The target, a resolvase/invertase-type recombinase catalytic domain-containing protein from Lysobacter: MSAIREPLRVAVYCHTFSEDRDEVGFQRKVIMRTLERCTDPFPIITLYTDDGFCPDTQVRPDFQRMLLDAANGYLDCIAFCGWDHLSGVEKSRQMLSRFLKKHEVLPLECRVLEAVLVRLAA

The starting design, a 71-residue minibinder: MDMTDAQEQILAILAAAQALLEAARQNGLINPEQQAELLEQIVRRLIRMIVRRLRRRRRRRRRRRRRRRRR

Here is the predicted structure of the unmutated complex.
């Protein structure tokens, strides 16, 4: 085993249902501070953003690019605020979960992780 | 390890660790800031362990695919 710990490779996915740059920025901040708490050293980040898309009815170009990068083995984790931003229906979530398992990528739901970690700091 | 199961295991282990750390805090063994730091250390180790295993599995699948192509 190497004495040097390699950074994790993490996709940061931000998504809004209507165009909203401030909400994109807020999601990015939540995800980044969660990653600071949950990883060491800080990960190598690739940003993916779909501003103003419906997950179940529209093609999301950055979501598709992120899934392709996951399939090609470029990512260890996909970090996002909540599952509703990835998929709004249970069947689509099950399909996505199978995809991530197949390609060995860990999903990180940052709003849930942060809620657990921040509650303890109080 | 299933990816859904992996995240649920992280949360379950964190909940169990928090119960133990809260007991230690109530008995004066650690302060709230130490409690938060210990829990962050636990989650960092869990995520790294899972990713290390996933990287190993990914490398094994690539080796098998290369061997099949060379045949």
């Amino acid at each position: 085993m190497s004495a040097i710990r390699e950074p994790l490779r993490v996709a940061v996915y931000c998504h809004t249902f209507s165009e909203d740059r401030d909400e994109v920025g807020f999601q990015r901040k939540v995800i980044m501070r969660t990653l600071e708490r949950c990883t060491d050293p800080f990960p190598i980040i690739t940003l993916y953003t779909d501003d103003g898309f419906c997950p179940d009815t529209q093609v999301r170009p950055d979501f598709q690019r992120m899934l392709l990068d996951a399939a090609n083995g470029y990512l260890d984790c996909i970090a996002f605020c909540g599952w509703d931003h990835l998929s709004g229906v249970e069947k689509s979530r099950q399909m996505l979960s199978r995809f991530l398992k197949k390609h060995e990528v860990l999903p990180l739901e940052c709003r849930v992780l942060e809620a657990v970690l921040v509650r303890l700091a109080a | 390890m299933d990816m859904t199961d992996a995240q649920e295991q992280i949360l379950a282990i964190l909940a169990a660790a928090q119960a133990l750390l809260e007991a230690a805090r109530q008995n004066g063994l650690i302060n709230p800031e130490q409690q938060a730091e210990l829990l962050e250390q636990i989650v960092r180790r869990l995520i790294r362990m899972i990713v290390r295993r996933l990287r190993r599995r990914r490398r094994r699948r690539r080796r098998r695919r290369r061997r099949r192509r060379r045949r």

All structures and binding outcomes here are computational predictions, not assay results.

The binder's first helix lies along target Val112 and Val116. Its second crosses target Cys38, Leu8 and Leu106, then presents arginines to the target's acidic Glu6, Asp76 and Glu104. Each candidate changes the parent sequence, meaning the best binder so far. Residues belong to the binder unless marked as the target's.

## Candidate 1

With V43A and R52E, predicted affinity increases over the parent sequence. Val43 touches target Cys38 and Leu117, while the smaller alanine keeps only the cysteine. Position 52 has no stable partner before or after. Elsewhere, Gln7 and Gln18 gain hydrogen bonds to the target backbone, so the helices may settle differently. Both changes carry forward, their contributions unresolved.

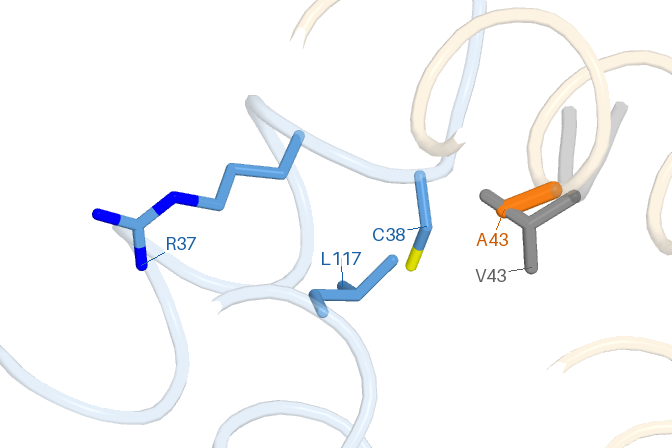
V43A near target Arg37, Cys38 and Leu117, with the old side chain gray, the new one orange and target residues blue. In every panel, a dashed line is a polar contact in that particular model; the discussion ignores those that don't recur across predictions.

## Candidate 2

The model says A15V, L39R, R44F and R58L greatly weaken the interface. No reliable pose emerges, so explanations rest on the parent's contacts. Leucine cannot replace Arg58's salt bridge to target Asp76, and L39R puts a charge where leucine meets target Leu117. Either could contribute.

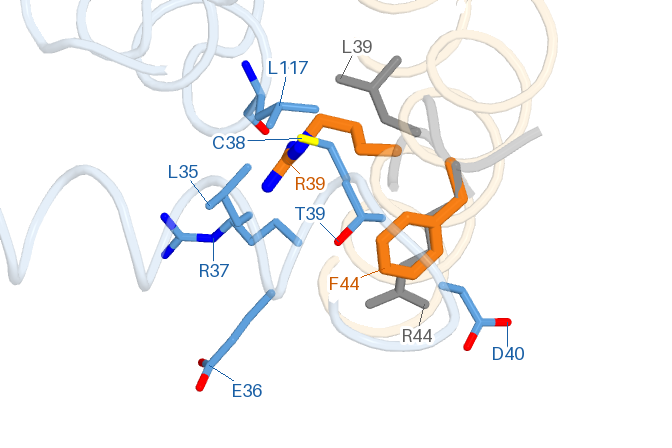
R44F and L39R laid onto the parent's pose, near target Arg37, Asp40 and Leu117.

## Candidate 3

In silico, L39F, R48K, R55Y and R57K should lower affinity sharply. The binder cannot be placed with confidence. Both lysines preserve charge, but tyrosine cannot form Arg55's salt bridges to target Glu6 and Asp76, a plausible cost.

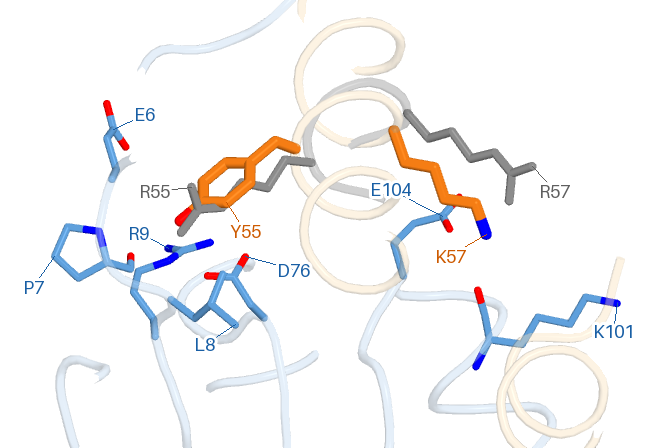
R55Y and R57K laid onto the parent's pose, near target Glu6, Asp76 and Glu104.

## Candidate 4

If L11F, L14F, L39P and I47R are made, the binder is expected to bind far worse. Its placement is uncertain. Proline may disrupt the second helix, and arginine brings a hard-to-bury charge where Ile47 rests against target Cys38.

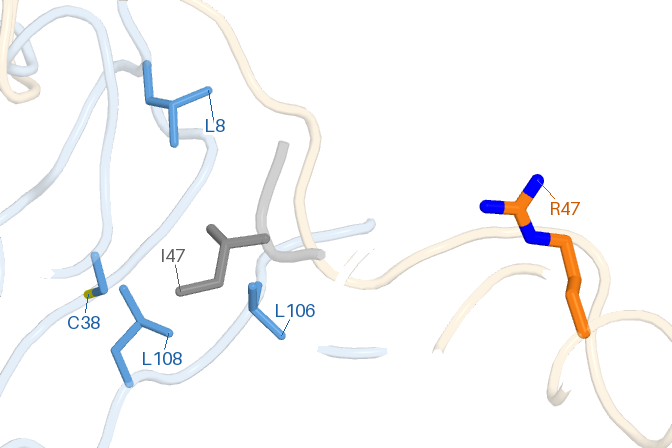
I47R laid onto the parent's pose, among target Leu8, Cys38, Leu106 and Leu108.

## Candidate 5

Modelled binding after L39F, E40R, R55A and R57E is far worse than the parent's. Phe39 reaches more of the target's hydrophobic surface, but salt bridges disappear: Glu40's to target Arg37, Arg55's to target Glu6 and Asp76, and Arg57's to target Glu104. Glu57 now faces a like charge. Lost charge pairing probably outweighs the added packing.

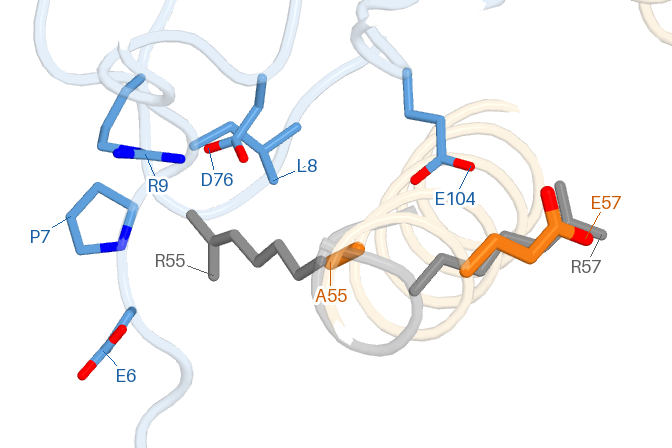
R55A and R57E near target Glu6, Asp76 and Glu104.

## Candidate 6

Following A6I, L11W, L39N and R48L, computed affinity decreases steeply. There is no dependable pose. Tryptophan may crowd Leu11's place against target Val112 and Leu113, while leucine cannot reproduce Arg48's hydrogen bonds to the backbone of target Glu6 and Asp40.

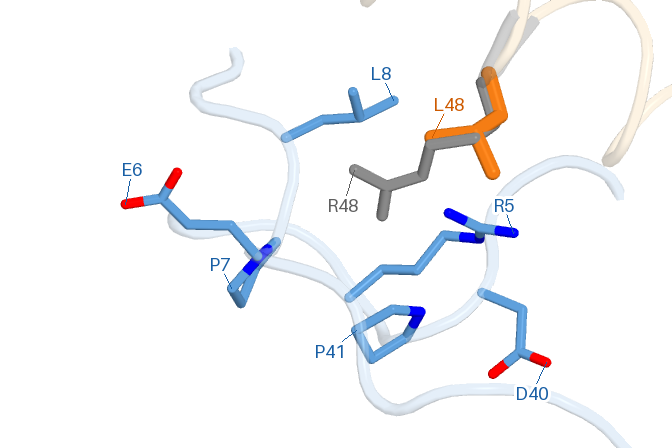
R48L near target Arg5, Glu6, Leu8 and Asp40.

## Candidate 7

According to the model, R25Y, R44I, R55K and R58M severely weaken the interface. The complex is left unresolved. In the parent, Arg44 lies against target Asp40 and Arg58 pairs with target Asp76, so neutral replacements may suit these acidic surroundings poorly.

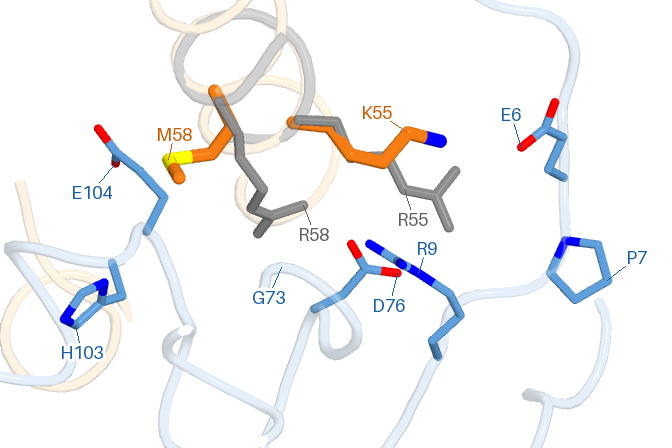
R55K and R58M laid onto the parent's pose, near target Glu6, Asp76 and Glu104.

## Candidate 8

In silico, T4D and Q7E should leave affinity about the same. Asp4 grazes target Lys101. Glu7 trades a hydrogen bond to the backbone of target Leu108 for one to target Trp83, and sits near the like charge of target Glu109. These effects may cancel, and the parent sequence stays.

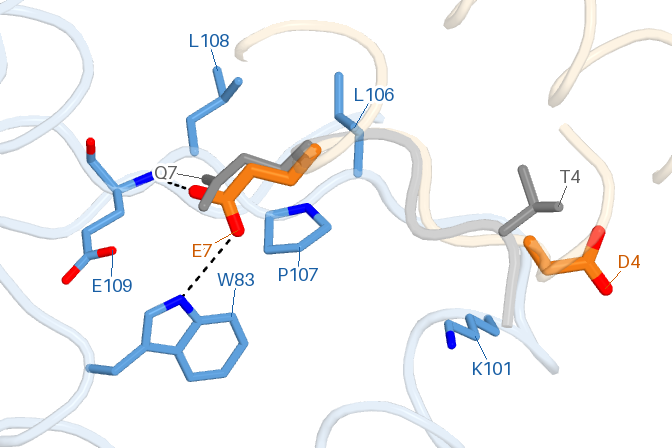
Q7E and T4D near target Trp83, Lys101 and Glu109.

## Candidate 9

With I47M and L54Y, the binder is predicted to bind worse. Met47 keeps target Cys38 and adds target Leu108, while Tyr54 retains leucine's partners, target Glu104 and Leu106. However, Gln7 loses a hydrogen bond and Arg44 no longer packs against target Arg37. The new side chains may shift the fit despite the added contact.

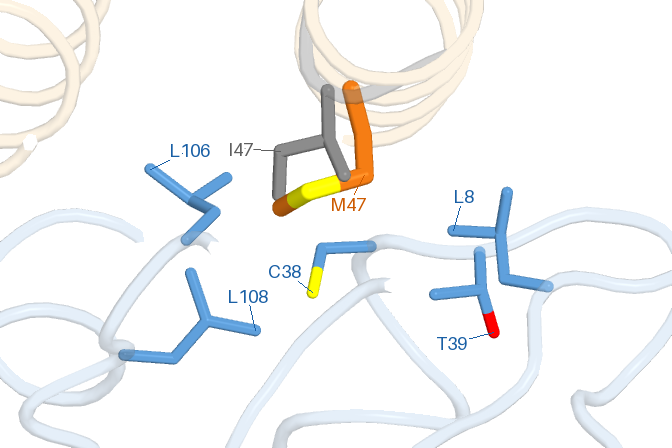
I47M among target Leu8, Cys38, Leu106 and Leu108.

## Candidate 10

After L11P, R44I, I47V and R56G, predicted binding falls far below the parent's. No trustworthy arrangement is found. Proline and glycine both tend to destabilize helices, and the proline replaces a leucine seated on target Val112 and Leu113, so both fold and packing may suffer.

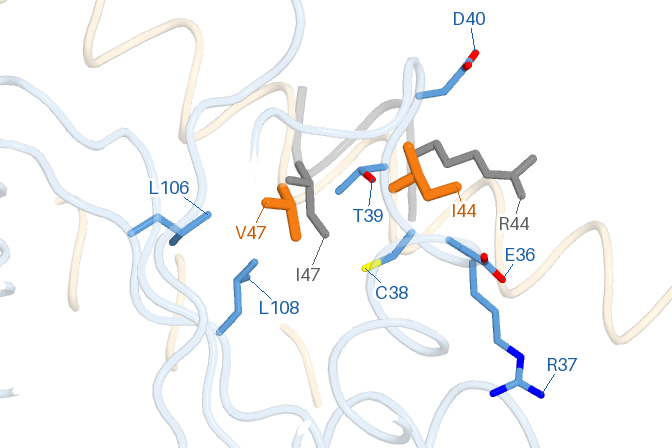
R44I and I47V laid onto the parent's pose, near target Arg37, Cys38 and Asp40.

## Candidate 11

Following Q35E and A36Q, computed affinity is roughly maintained. Both positions gain partners: Glu35 forms a salt bridge with target Arg119, and Gln36 hydrogen-bonds to the backbone of target Leu117. Gln18 loses its bond to target Val116, perhaps offsetting these gains. Neither change is kept.

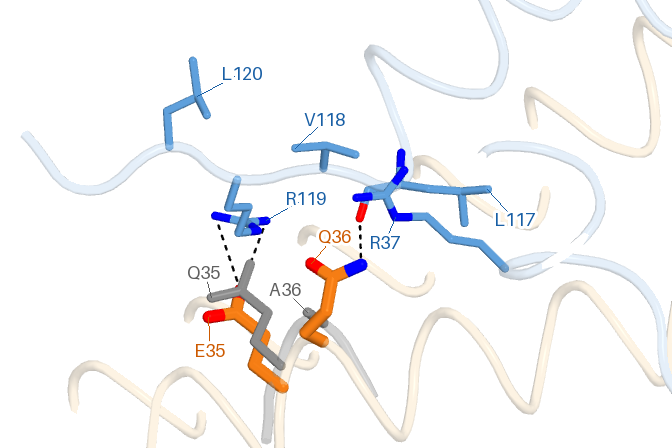
A36Q and Q35E near target Leu117 and Arg119.

## Candidate 12

The model says T4D and N27A leave the interface about as strong as before. Unlike threonine, Asp4 forms a salt bridge with target Lys101, while position 27 stays out of contact. Gln7 loses its bond to target Leu108. Exposed salt bridges often add little because water competes for the charges, which may apply here. The parent sequence stands.

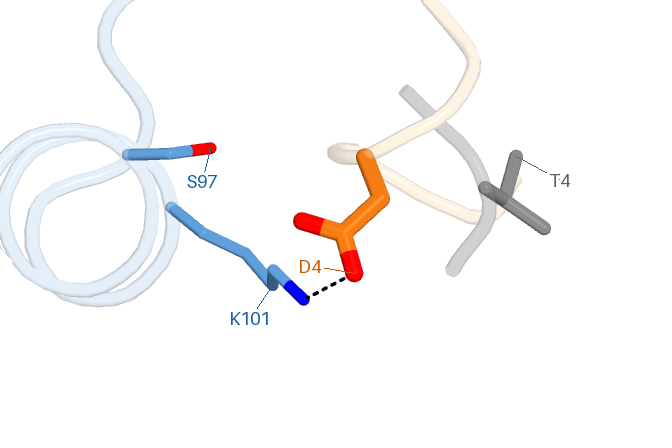
T4D near target Ser97 and Lys101.

## Candidate 13

In silico, Q7E, I10V, A15R and R44K should raise affinity. Arg15 lies against target Val116, which alanine only brushes. Lys44 keeps the positive charge and the packing along target Arg37 to Asp40, but drops arginine's hydrogen bonds to the backbone. Glu7 also gives up backbone bonds and rests on target Pro107, and Val10 loses isoleucine's contact with target Leu106.

Arg15's longer side chain may help, but these mixed contacts do not fully explain the gain. All four changes enter the parent sequence.

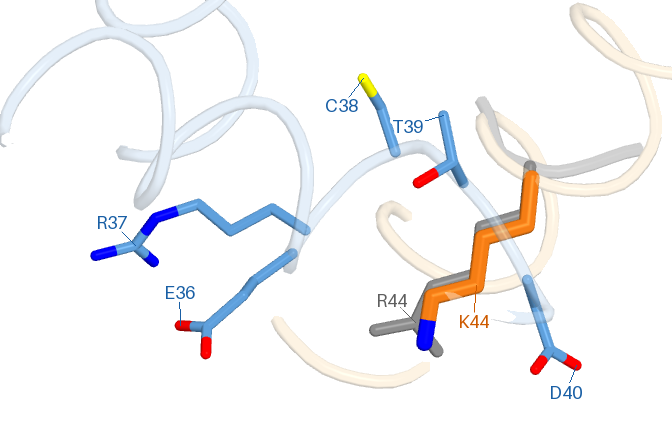
R44K beside target Glu36 through Asp40.

## Candidate 14

If Q9Y and R68P are made, the binder is expected to bind about equally well. Neither position holds a lasting target contact before or after, and proline is probably tolerated so near the chain's end. The parent is retained.

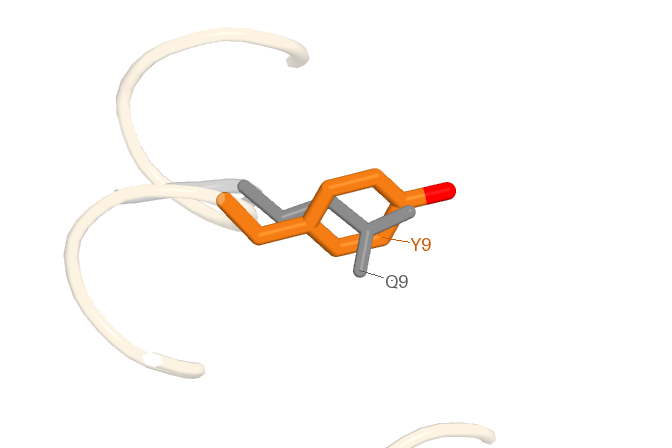
Q9Y, with no target residue close enough to draw.

## Candidate 15

Modelled binding after D2N, R48M, R57W and R62V is worse than the parent's. Met48 and Trp57 still touch the target, but Arg48's hydrogen bonds to its backbone and Arg57's salt bridge to target Glu104 are gone. Asn2 exchanges contact with target Lys101 for a backbone hydrogen bond to target Ser97, and position 62 loses only a glancing contact. Nonpolar packing seems a poor substitute for the arginines' polar interactions.

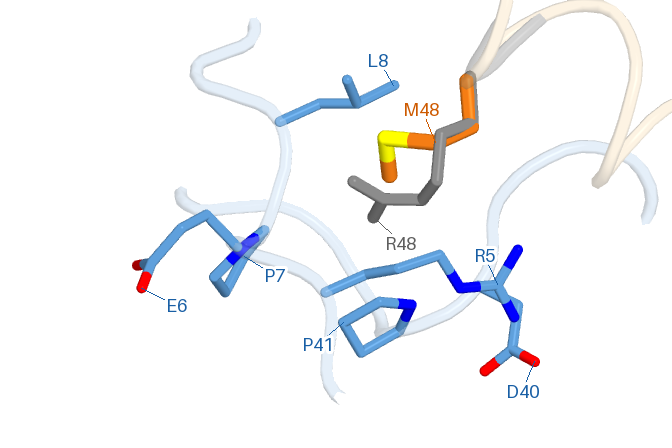
R48M near target Arg5, Glu6, Leu8 and Asp40.

## Candidate 16

With Q35E and R68P, predicted affinity holds about steady. Glu35 again pairs with target Arg119, and Gln18 again loses its bond to target Val116, suggesting a recurring trade. Pro68 has no partner, while Asp5 gains a salt bridge to target Lys101. Neither change carries forward.

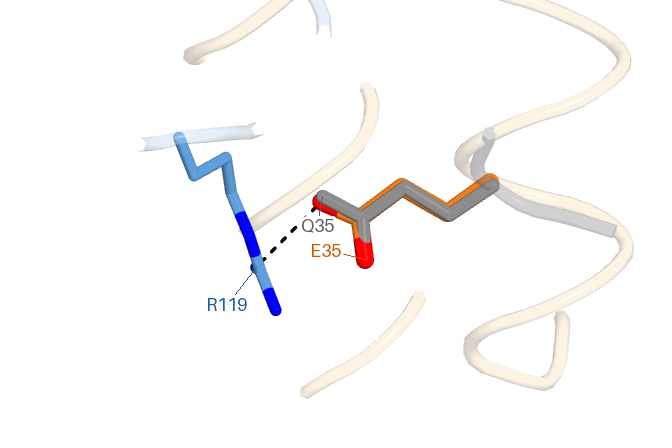
Q35E beside target Arg119.

## Candidate 17

The model says R64G and R68P leave interface strength essentially unchanged. Both lie in the tail, without stable target contacts in either form. Asp5 again pairs with target Lys101, to no evident benefit, and the parent sequence remains.

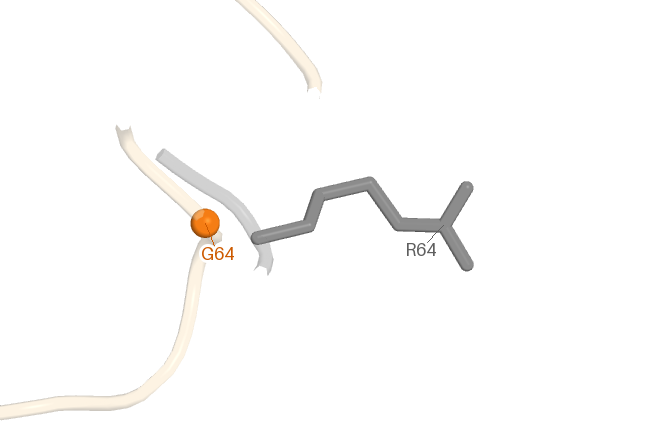
R64G, with no target residue near enough to show.

## What the target asks of a binder

The best design overall is candidate 13: MDMTDAEEQVLAILRAAQALLEAARQNGLINPEQQAELLEQIAKRLIRMIVERLRRRRRRRRRRRRRRRRR

It carries Q7E, I10V, A15R, V43A, R44K and R52E. It is predicted to bind better than the starting design, with a confidently modelled interface.

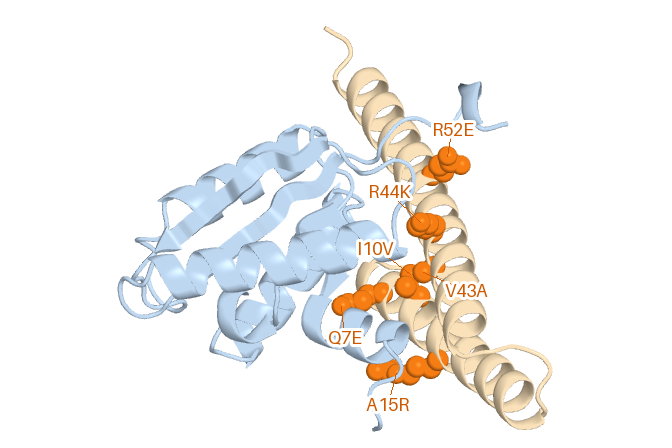
The final complex, with the target pale blue, the binder pale orange and side chains that differ from the start as orange spheres.

The predictions favor a hydrophobic seam of modestly sized side chains: Leu11 on target Val112 and Leu113, Leu39 on target Leu117, Ala43 and Ile47 on target Cys38, Val51 on target Leu8, and Met3, Ile50 and Leu54 around target Leu106. Long, positively charged side chains fit alongside it, with Arg15 on target Val116 and Lys44 beside target Asp40.

They also favor matched polar groups. Arg55, Arg57, Arg58 and Arg61 meet the target's acidic Glu6, Asp76 and Glu104, Arg48 donates hydrogen bonds to the target backbone, and Glu40 pairs with target Arg37.

Because every candidate combines changes, lessons about single positions remain inferences. Within that limit, the predictions show little return from altering the far tail or adding salt bridges to target Lys101 or Arg119. They argue against neutralizing or reversing the second helix's interface charges, and against placing proline, charge or extra bulk in the hydrophobic seam.